A nanobody against a Xanthocytophaga helix-turn-helix regulator

The starting design is a nanobody that sits across two helices and a loop of a helix-turn-helix transcriptional regulator from Xanthocytophaga, touching it with all three complementarity-determining regions (CDRs). All structures and binding effects described here are computed, not measured.

Target: MNLQEIGQRIHHVRTEITGLSQREFVRRMGINQSNISTLEKGQSLPSCFFLFSMHITYDVNLNWIMTGAGEVSCKTNSNSK

Starting nanobody: QVQLVESGGGLVQPGGSLRLSCAASGFTFSDYAMSWVRQAPGEGFEWVSSIWINGYVLDGDSAKGRFTTSRDDAKNTLYLQMSNLQPEDTGVYYCATGAGPDDFSSFDSWGQGTQVTVSS

Modelled complex:
Amino acid sequence: MNLQEIGQRIHHVRTEITGLSQREFVRRMGINQSNISTLEKGQSLPSCFFLFSMHITYDVNLNWIMTGAGEVSCKTNSNSK
Amino acid sequence: QVQLVESGGGLVQPGGSLRLSCAASGFTFSDYAMSWVRQAPGEGFEWVSSIWINGYVLDGDSAKGRFTTSRDDAKNTLYLQMSNLQPEDTGVYYCATGAGPDDFSSFDSWGQGTQVTVSS
């Protein structure tokens, strides 16, 4: 498990998928976490609840966050909906 | 400047139903995850449920199968539909900004609460 790669993928979701500032990103997730910058730099582990809320809020594939495998979004590539 | 005002509480018989409302102002309601929290007399706070901006709901044990949390972003209002109420559900019900069962005491803003009393 590589914390810097995980942090880079969290950063990718925020900047490339959502386009939100760090403050806006966590506010929409309902999380009062002051160290989003530390998470993105790979200097700390995201909590289980941070990962859960990011998945719920932004439809992020947590397997991709943790391992890089698969697609970044769970079901956004399907036009069936 | 953030204001949260709960309403809809009251006295109800066991097995009855209530719909609580939380009117929000002073912020962009549709950008916030919201929660219901309750406090029984002489007890600590108990997390009831959270709802995210996309409408996803996570229920606490007390809510599963009996309570439904919803939001109406056009009216800036959070709802708690309670059914099959029991005396153990008696307490003050609060709405708050924030989500999840973790340290909910750190939720950013809280309402004043509305009393729910379940007795025959």

Numbering is sequential along each chain rather than by an antibody scheme, and residues belong to the binder unless labelled as the target's. CDR1 faces target Arg27 and Arg28. CDR2 lies against a largely nonpolar patch formed by target Met29, Phe49, Phe52, Ser53 and Ile56, while CDR3 meets the target loop at Gly30. Each variant is compared with its parent, the best design so far, which changes only when a variant surpasses it.

The first variant has tyrosine in place of Ala99, which rests on target Gly30 and shares a backbone hydrogen bond with it, and leucine in place of Asp102, which has no steady contact. The net prediction is poorer binding. No reliable pose emerges, so the cause is uncertain, though tyrosine may crowd the target loop.

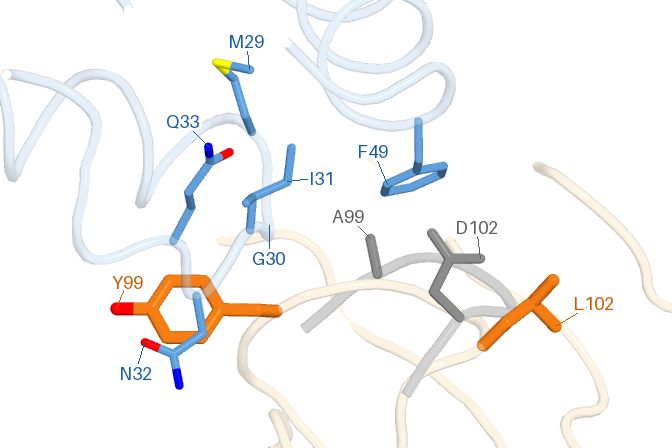
Tyrosine in place of Ala99 and leucine in place of Asp102 are overlaid on the parent's pose, with old side chains gray, new ones orange, and target Gly30, Phe49 and neighbours blue. Throughout, dashed lines are the polar contacts of just the one model drawn; the text goes by what most predictions agree on, which may be fewer bonds.

The next has leucine in place of both Asn54 and Ala99, and methionine in place of Tyr56. Asn54 hydrogen-bonds to the backbone of target Ile56, Tyr56 lies against target Phe52 and Ile56, and Ala99 meets target Gly30. Per the model, recognition is probably severely impaired. The pose is unresolved, but a leucine side chain cannot supply asparagine's hydrogen bond.

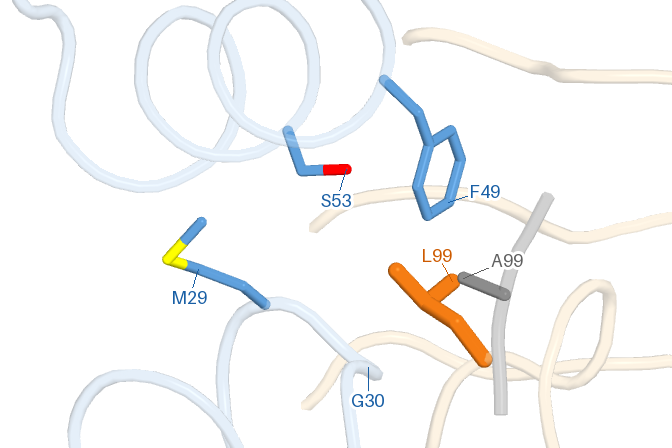
Leucine in place of Ala99, with target Met29, Gly30 and Phe49.

Another variant has glutamate in place of Ile53, which leans on target Arg28, and tryptophan in place of Tyr56, which covers target Phe52 and Ile56. Under these substitutions, predicted affinity falls steeply. With no dependable pose, there is no evidence that glutamate pairs with the arginine or that the larger ring fits.

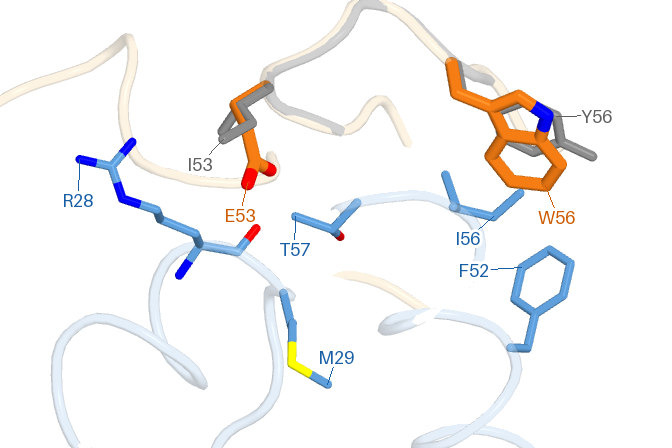
Tryptophan in place of Tyr56 and glutamate in place of Ile53, near target Arg28, Phe52 and Ile56.

Next come threonine in place of Asp31, valine in place of Ala33 and asparagine in place of Trp52. Asp31 forms salt bridges with target Arg27 and Arg28, while Ala33 grazes target Arg28 and Gly30. Trp52 touches all five residues of the patch and hydrogen-bonds to target Ser53 and the backbone of target Met29. With these changes, the binder is predicted to underperform the parent badly. It finds no convincing pose, plausibly because a charge and a broad ring disappear together.

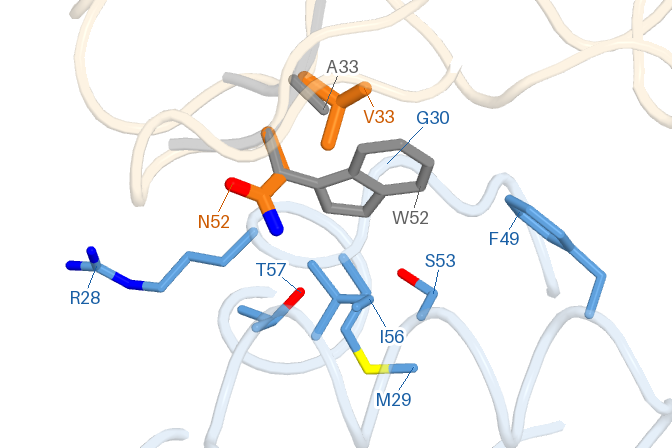
Asparagine in place of Trp52 and valine in place of Ala33, near target Arg28, Met29 and Ser53.

Tyrosine in place of Trp52, in the patch, is then paired with lysine in place of Ile53, against target Arg28. Following these substitutions, the modelled complex shows impaired binding. Tyrosine keeps the hydrogen bond to target Ser53 but loses target Met29 and Phe49, and lysine only brushes target Thr57. The smaller ring probably covers too little, and lysine may be unwelcome near arginine.

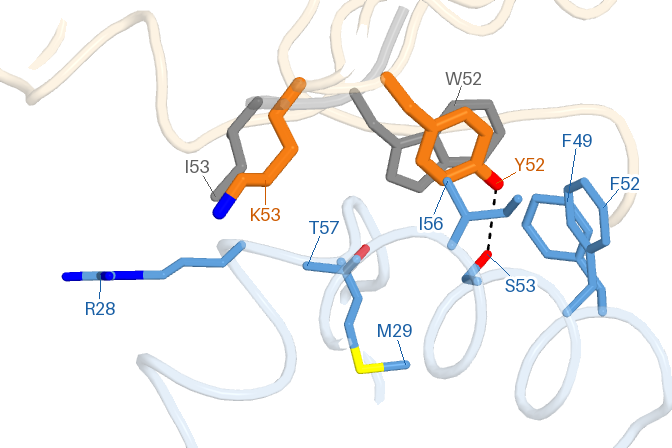
Tyrosine in place of Trp52 and lysine in place of Ile53, with target Arg28, Met29 and Ser53.

The following variant has arginine in place of Tyr56, histidine in place of Leu58 and leucine in place of Gly98. Tyr56 and Leu58 both rest on target Phe52, and Gly98 skims target Gly30. The forecast is much poorer binding, without a trustworthy pose. More polar side chains may suit the nonpolar patch badly, and leucine may lack room.

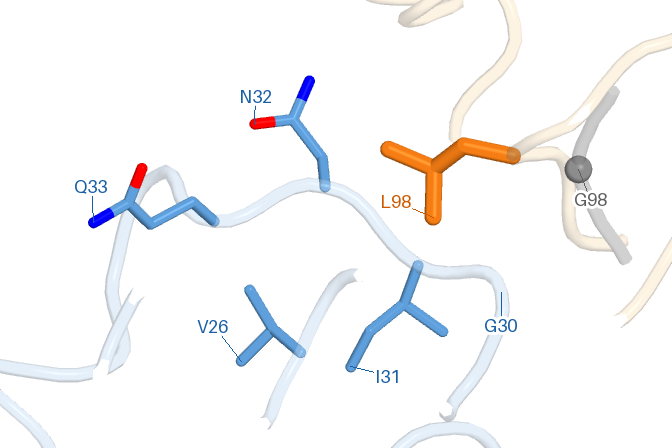
Leucine in place of Gly98, with target Gly30, Ile31 and Asn32.

Next are phenylalanine in place of Tyr32, which lies on target Arg27, valine in place of Ile53, which lies on target Arg28, and threonine in place of Val57, which has no steady contact. Per the model, recognition is probably enhanced, and this variant becomes the parent. Phenylalanine keeps the contact with target Arg27, valine lightly touches target Arg28 and Thr57, and threonine stays clear. These contacts do not explain the gain.

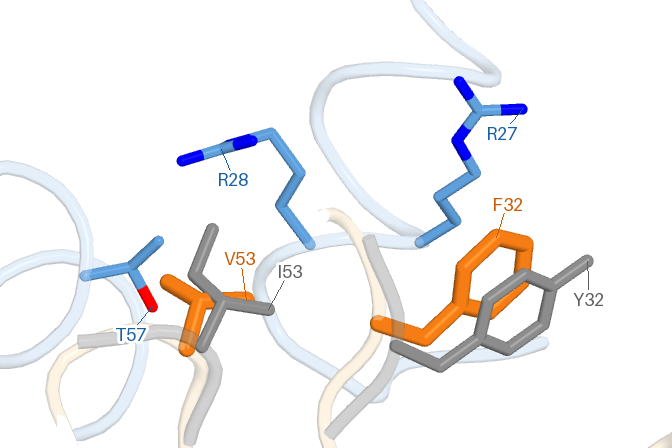
Phenylalanine in place of Tyr32 and valine in place of Ile53, with target Arg27, Arg28 and Thr57.

This parent receives tyrosine in place of Phe32, leucine in place of Tyr56 and tryptophan in place of Gly98. The old residues respectively meet target Arg27, cover target Phe52 and Ile56, and graze target Gly30 and Asn32. Under this combination, computed affinity drops sharply and no pose is secure. Tyr32 was compatible with the starting pose, so suspicion falls more on the other two substitutions.

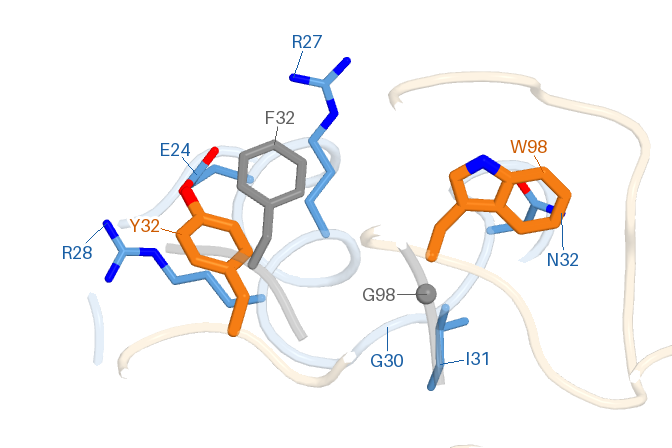
Tyrosine in place of Phe32 and tryptophan in place of Gly98, with target Arg27, Gly30 and Asn32.

Histidine in place of Asp31, now salt-bridged to target Arg28 alone, comes with threonine in place of Gly98, beside the target loop. With both present, the binder is expected to fall far short of the parent. Its placement is uncertain, and either the missing negative charge or added bulk by the loop could be responsible.

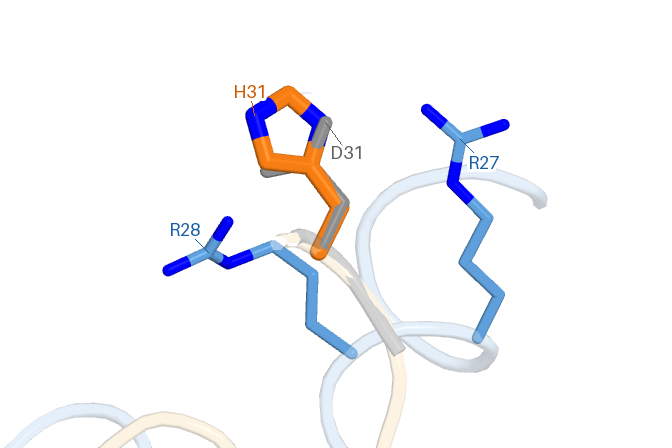
Histidine in place of Asp31, overlaid near target Arg27 and Arg28.

Another pair is phenylalanine in place of Trp52, in the patch, and leucine in place of Ala99, bonded by its backbone to target Gly30. Following these changes, predicted binding is greatly impaired. Leucine keeps that bond and reaches target Phe49, but phenylalanine loses both of tryptophan's hydrogen bonds and its packing against target Met29 and Phe49. Extra nonpolar contact apparently does not compensate.

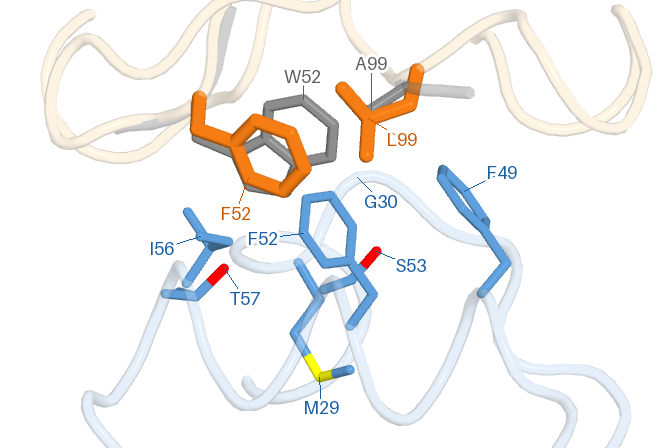
Phenylalanine in place of Trp52 and leucine in place of Ala99, with target Met29, Gly30, Phe49 and Ser53.

The next variant has glycine in place of Ser30, which grazes target Arg28, isoleucine in place of Phe32, on target Arg27, and aspartate in place of Gly98, by the target loop. The computed result is far poorer binding. Isoleucine touches both arginines, but the pose shifts, breaking the Asp31 salt bridge and the bonds from Trp52 and Asn54 to the target backbone. Those losses probably outweigh the new contacts.

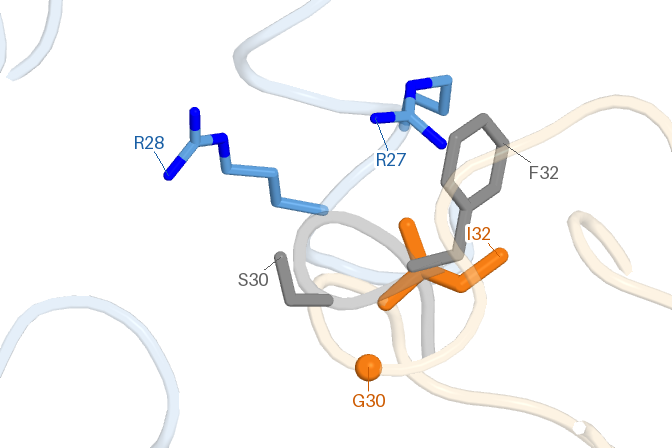
Isoleucine in place of Phe32 and glycine in place of Ser30, with target Arg27 and Arg28.

Glutamine in place of Asn54 is then combined with glycine in place of Ala99; the old residues bond to the backbones of target Ile56 and Gly30, respectively. Per the model, recognition probably suffers greatly. Glycine keeps its bond, but glutamine makes only glancing contacts, and Trp52 loses its bond to target Ser53. One extra methylene may carry the amide past its partner.

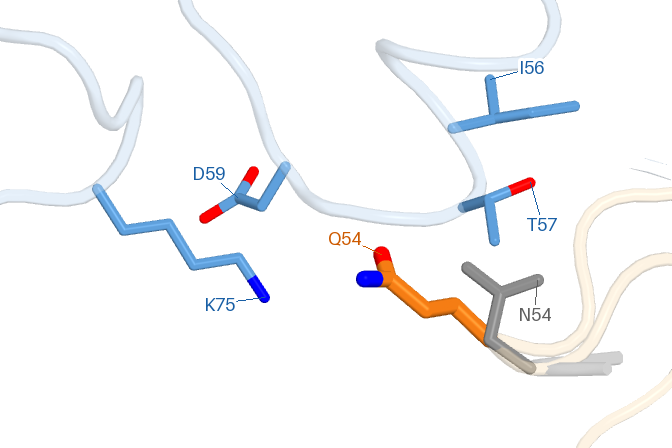
Glutamine in place of Asn54, with target Ile56, Thr57, Asp59 and Lys75.

Tyrosine in place of Thr97 and glutamate in place of Phe107 alter two residues that only brush target Asn32. Under this pair, predicted affinity moves downward. Tyrosine gains a hydrogen bond to target Arg27 and glutamate makes no steady contact. The pose shifts, and Asn54 and Ala99 lose their hydrogen bonds, which may cost more than the new contacts return.

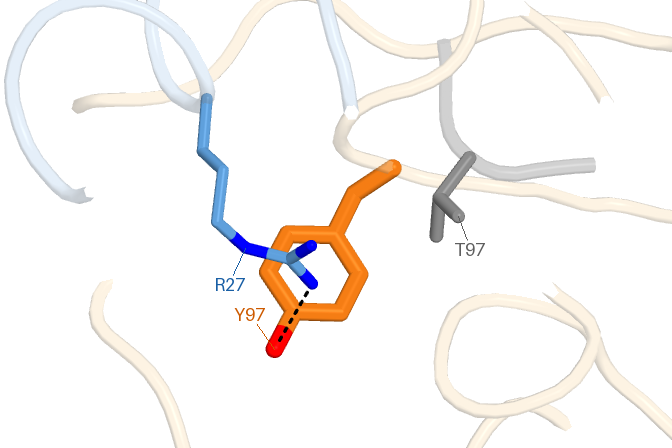
Tyrosine in place of Thr97, with target Arg27.

Next come phenylalanine in place of Trp52, in the patch, alanine in place of Val53, which grazes target Arg28 and Thr57, and proline in place of Gly100, which grazes target Phe49. So modified, the binder is predicted to trail the parent by a wide margin. Both new rings pack against target Phe49, but alanine loses contact and phenylalanine forms no hydrogen bonds, again suggesting that packing alone is insufficient.

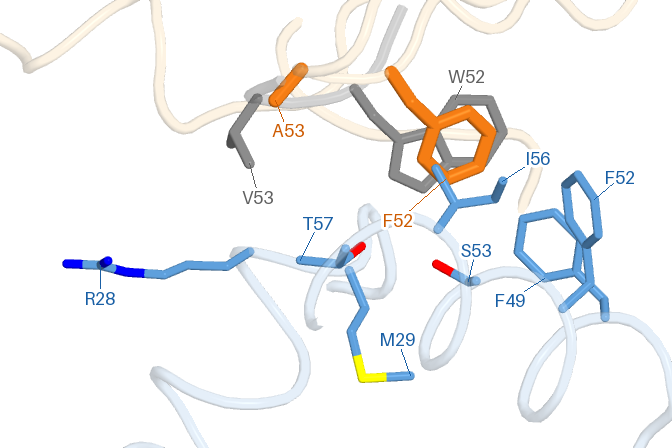
Phenylalanine in place of Trp52 and alanine in place of Val53, with target Arg28, Met29, Phe49 and Ser53.

Tyrosine in place of Asn54, which bonds to target Ile56, accompanies leucine in place of Phe107, which skims target Asn32. Following these substitutions, modelled binding is much weaker. Tyrosine bonds to target Arg28 instead, and leucine has no steady partner. As with glutamine, the larger side chain seems unable to reproduce asparagine's geometry.

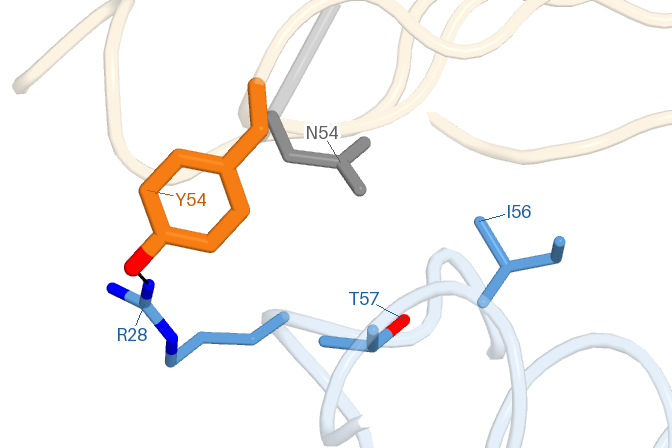
Tyrosine in place of Asn54, with target Arg28, Ile56 and Thr57.

Another variant has arginine in place of Ser106, which makes a backbone hydrogen bond with target Asn32, and tyrosine in place of Phe107, which skims the same residue. The net prediction is improved binding, and both substitutions pass into the new parent. Arginine packs against target Ile31 and Phe49 and adds a backbone-to-backbone bond with target Asn32, while tyrosine remains peripheral. Arginine's long aliphatic stem probably helps, although the two changes are not tested separately.

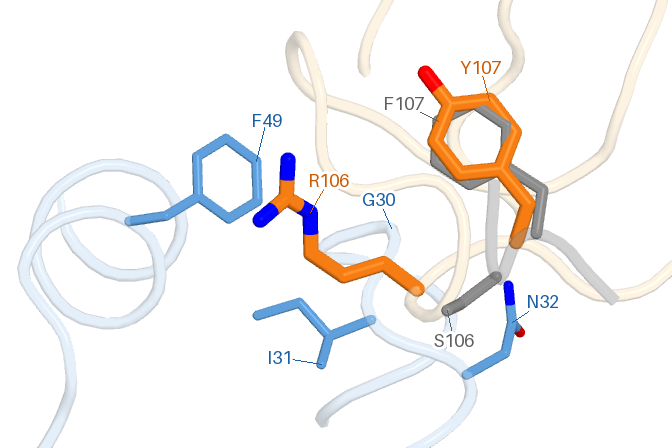
Arginine in place of Ser106 and tyrosine in place of Phe107, with target Ile31, Asn32 and Phe49.

Threonine in place of Ser105 and arginine in place of Tyr107 change residues that lightly touch target Gln33 and Asn32, respectively. Per the model, recognition is probably much impaired. Neither new residue holds a contact, and packing is lost between Trp52 and target Met29, Val53 and target Arg28, and Arg106 and target Ile31. These peripheral positions may help seat the binder.

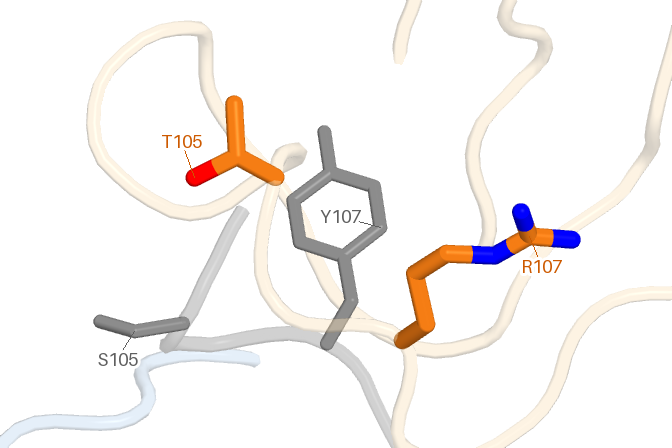
Arginine in place of Tyr107 and threonine in place of Ser105, with no target residue close enough to draw.

The next has isoleucine in place of Tyr56, on target Phe52 and Ile56, aspartate in place of Ala99, at target Gly30, and valine in place of Arg106, against target Ile31, Asn32 and Phe49. Under these substitutions, expected affinity falls a long way. No credible pose results, perhaps because three contact points are disturbed at once.

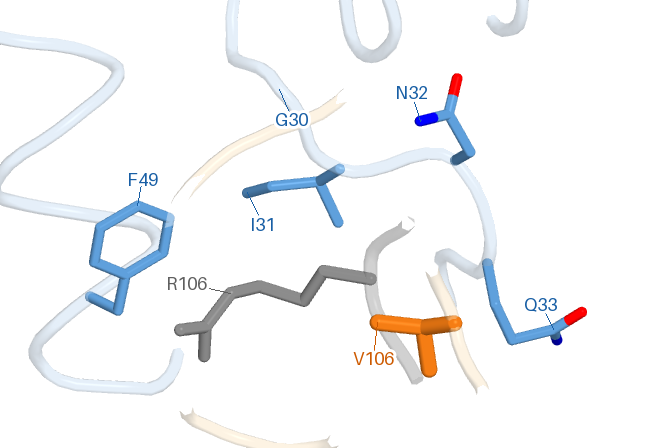
Valine in place of Arg106, overlaid near target Ile31, Asn32 and Phe49.

Tyrosine in place of Phe32, on target Arg27, is then paired with glycine in place of Arg106, on target Ile31, Asn32 and Phe49. With these in place, the binder is predicted to underperform the parent greatly. Tyrosine adds a hydrogen bond to target Arg27, but glycine retains only the backbone-to-backbone bond, and Trp52 and Val53 lose some packing. This supports, without isolating, a role for the arginine side chain.

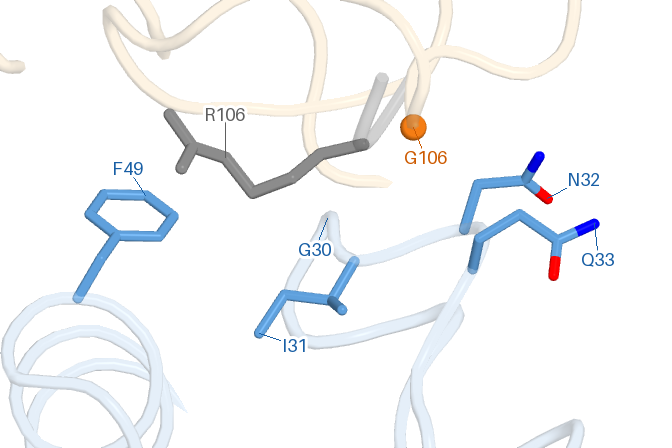
Glycine in place of Arg106, with target Ile31, Asn32 and Phe49.

The best design overall carries Phe32, Val53, Thr57, Arg106 and Tyr107. It is predicted to bind far better than the starting design, with a confidently modelled interface.

Final nanobody: QVQLVESGGGLVQPGGSLRLSCAASGFTFSDFAMSWVRQAPGEGFEWVSSIWVNGYTLDGDSAKGRFTTSRDDAKNTLYLQMSNLQPEDTGVYYCATGAGPDDFSRYDSWGQGTQVTVSS

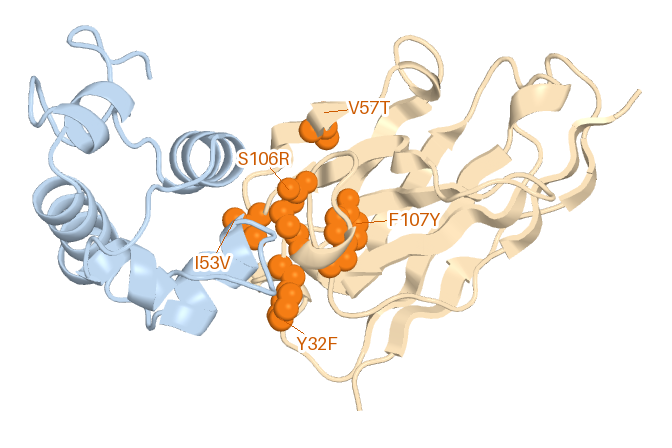
The final complex, with the target pale blue, the binder pale orange and the substituted side chains as orange spheres.

Because every variant combines substitutions, preferences at single positions remain inferences. On the target's nonpolar patch, the predictions favor Trp52, which offers both breadth and hydrogen bonding, supported by Tyr56 and Leu58 on target Phe52 and by the short amide of Asn54 at the backbone of target Ile56. At the target's arginines they favor a negative charge at position 31, an aromatic ring at 32 and a modest branched nonpolar side chain at 53. Along the target loop they favor glycine at 98, alanine at 99 and the long side chain of arginine at 106, with an aromatic neighbour at 107. They disfavor shrinking Trp52, replacing Tyr56, enlarging positions 54, 98 or 99, and gaining new contacts at the expense of established hydrogen bonds to the target's backbone.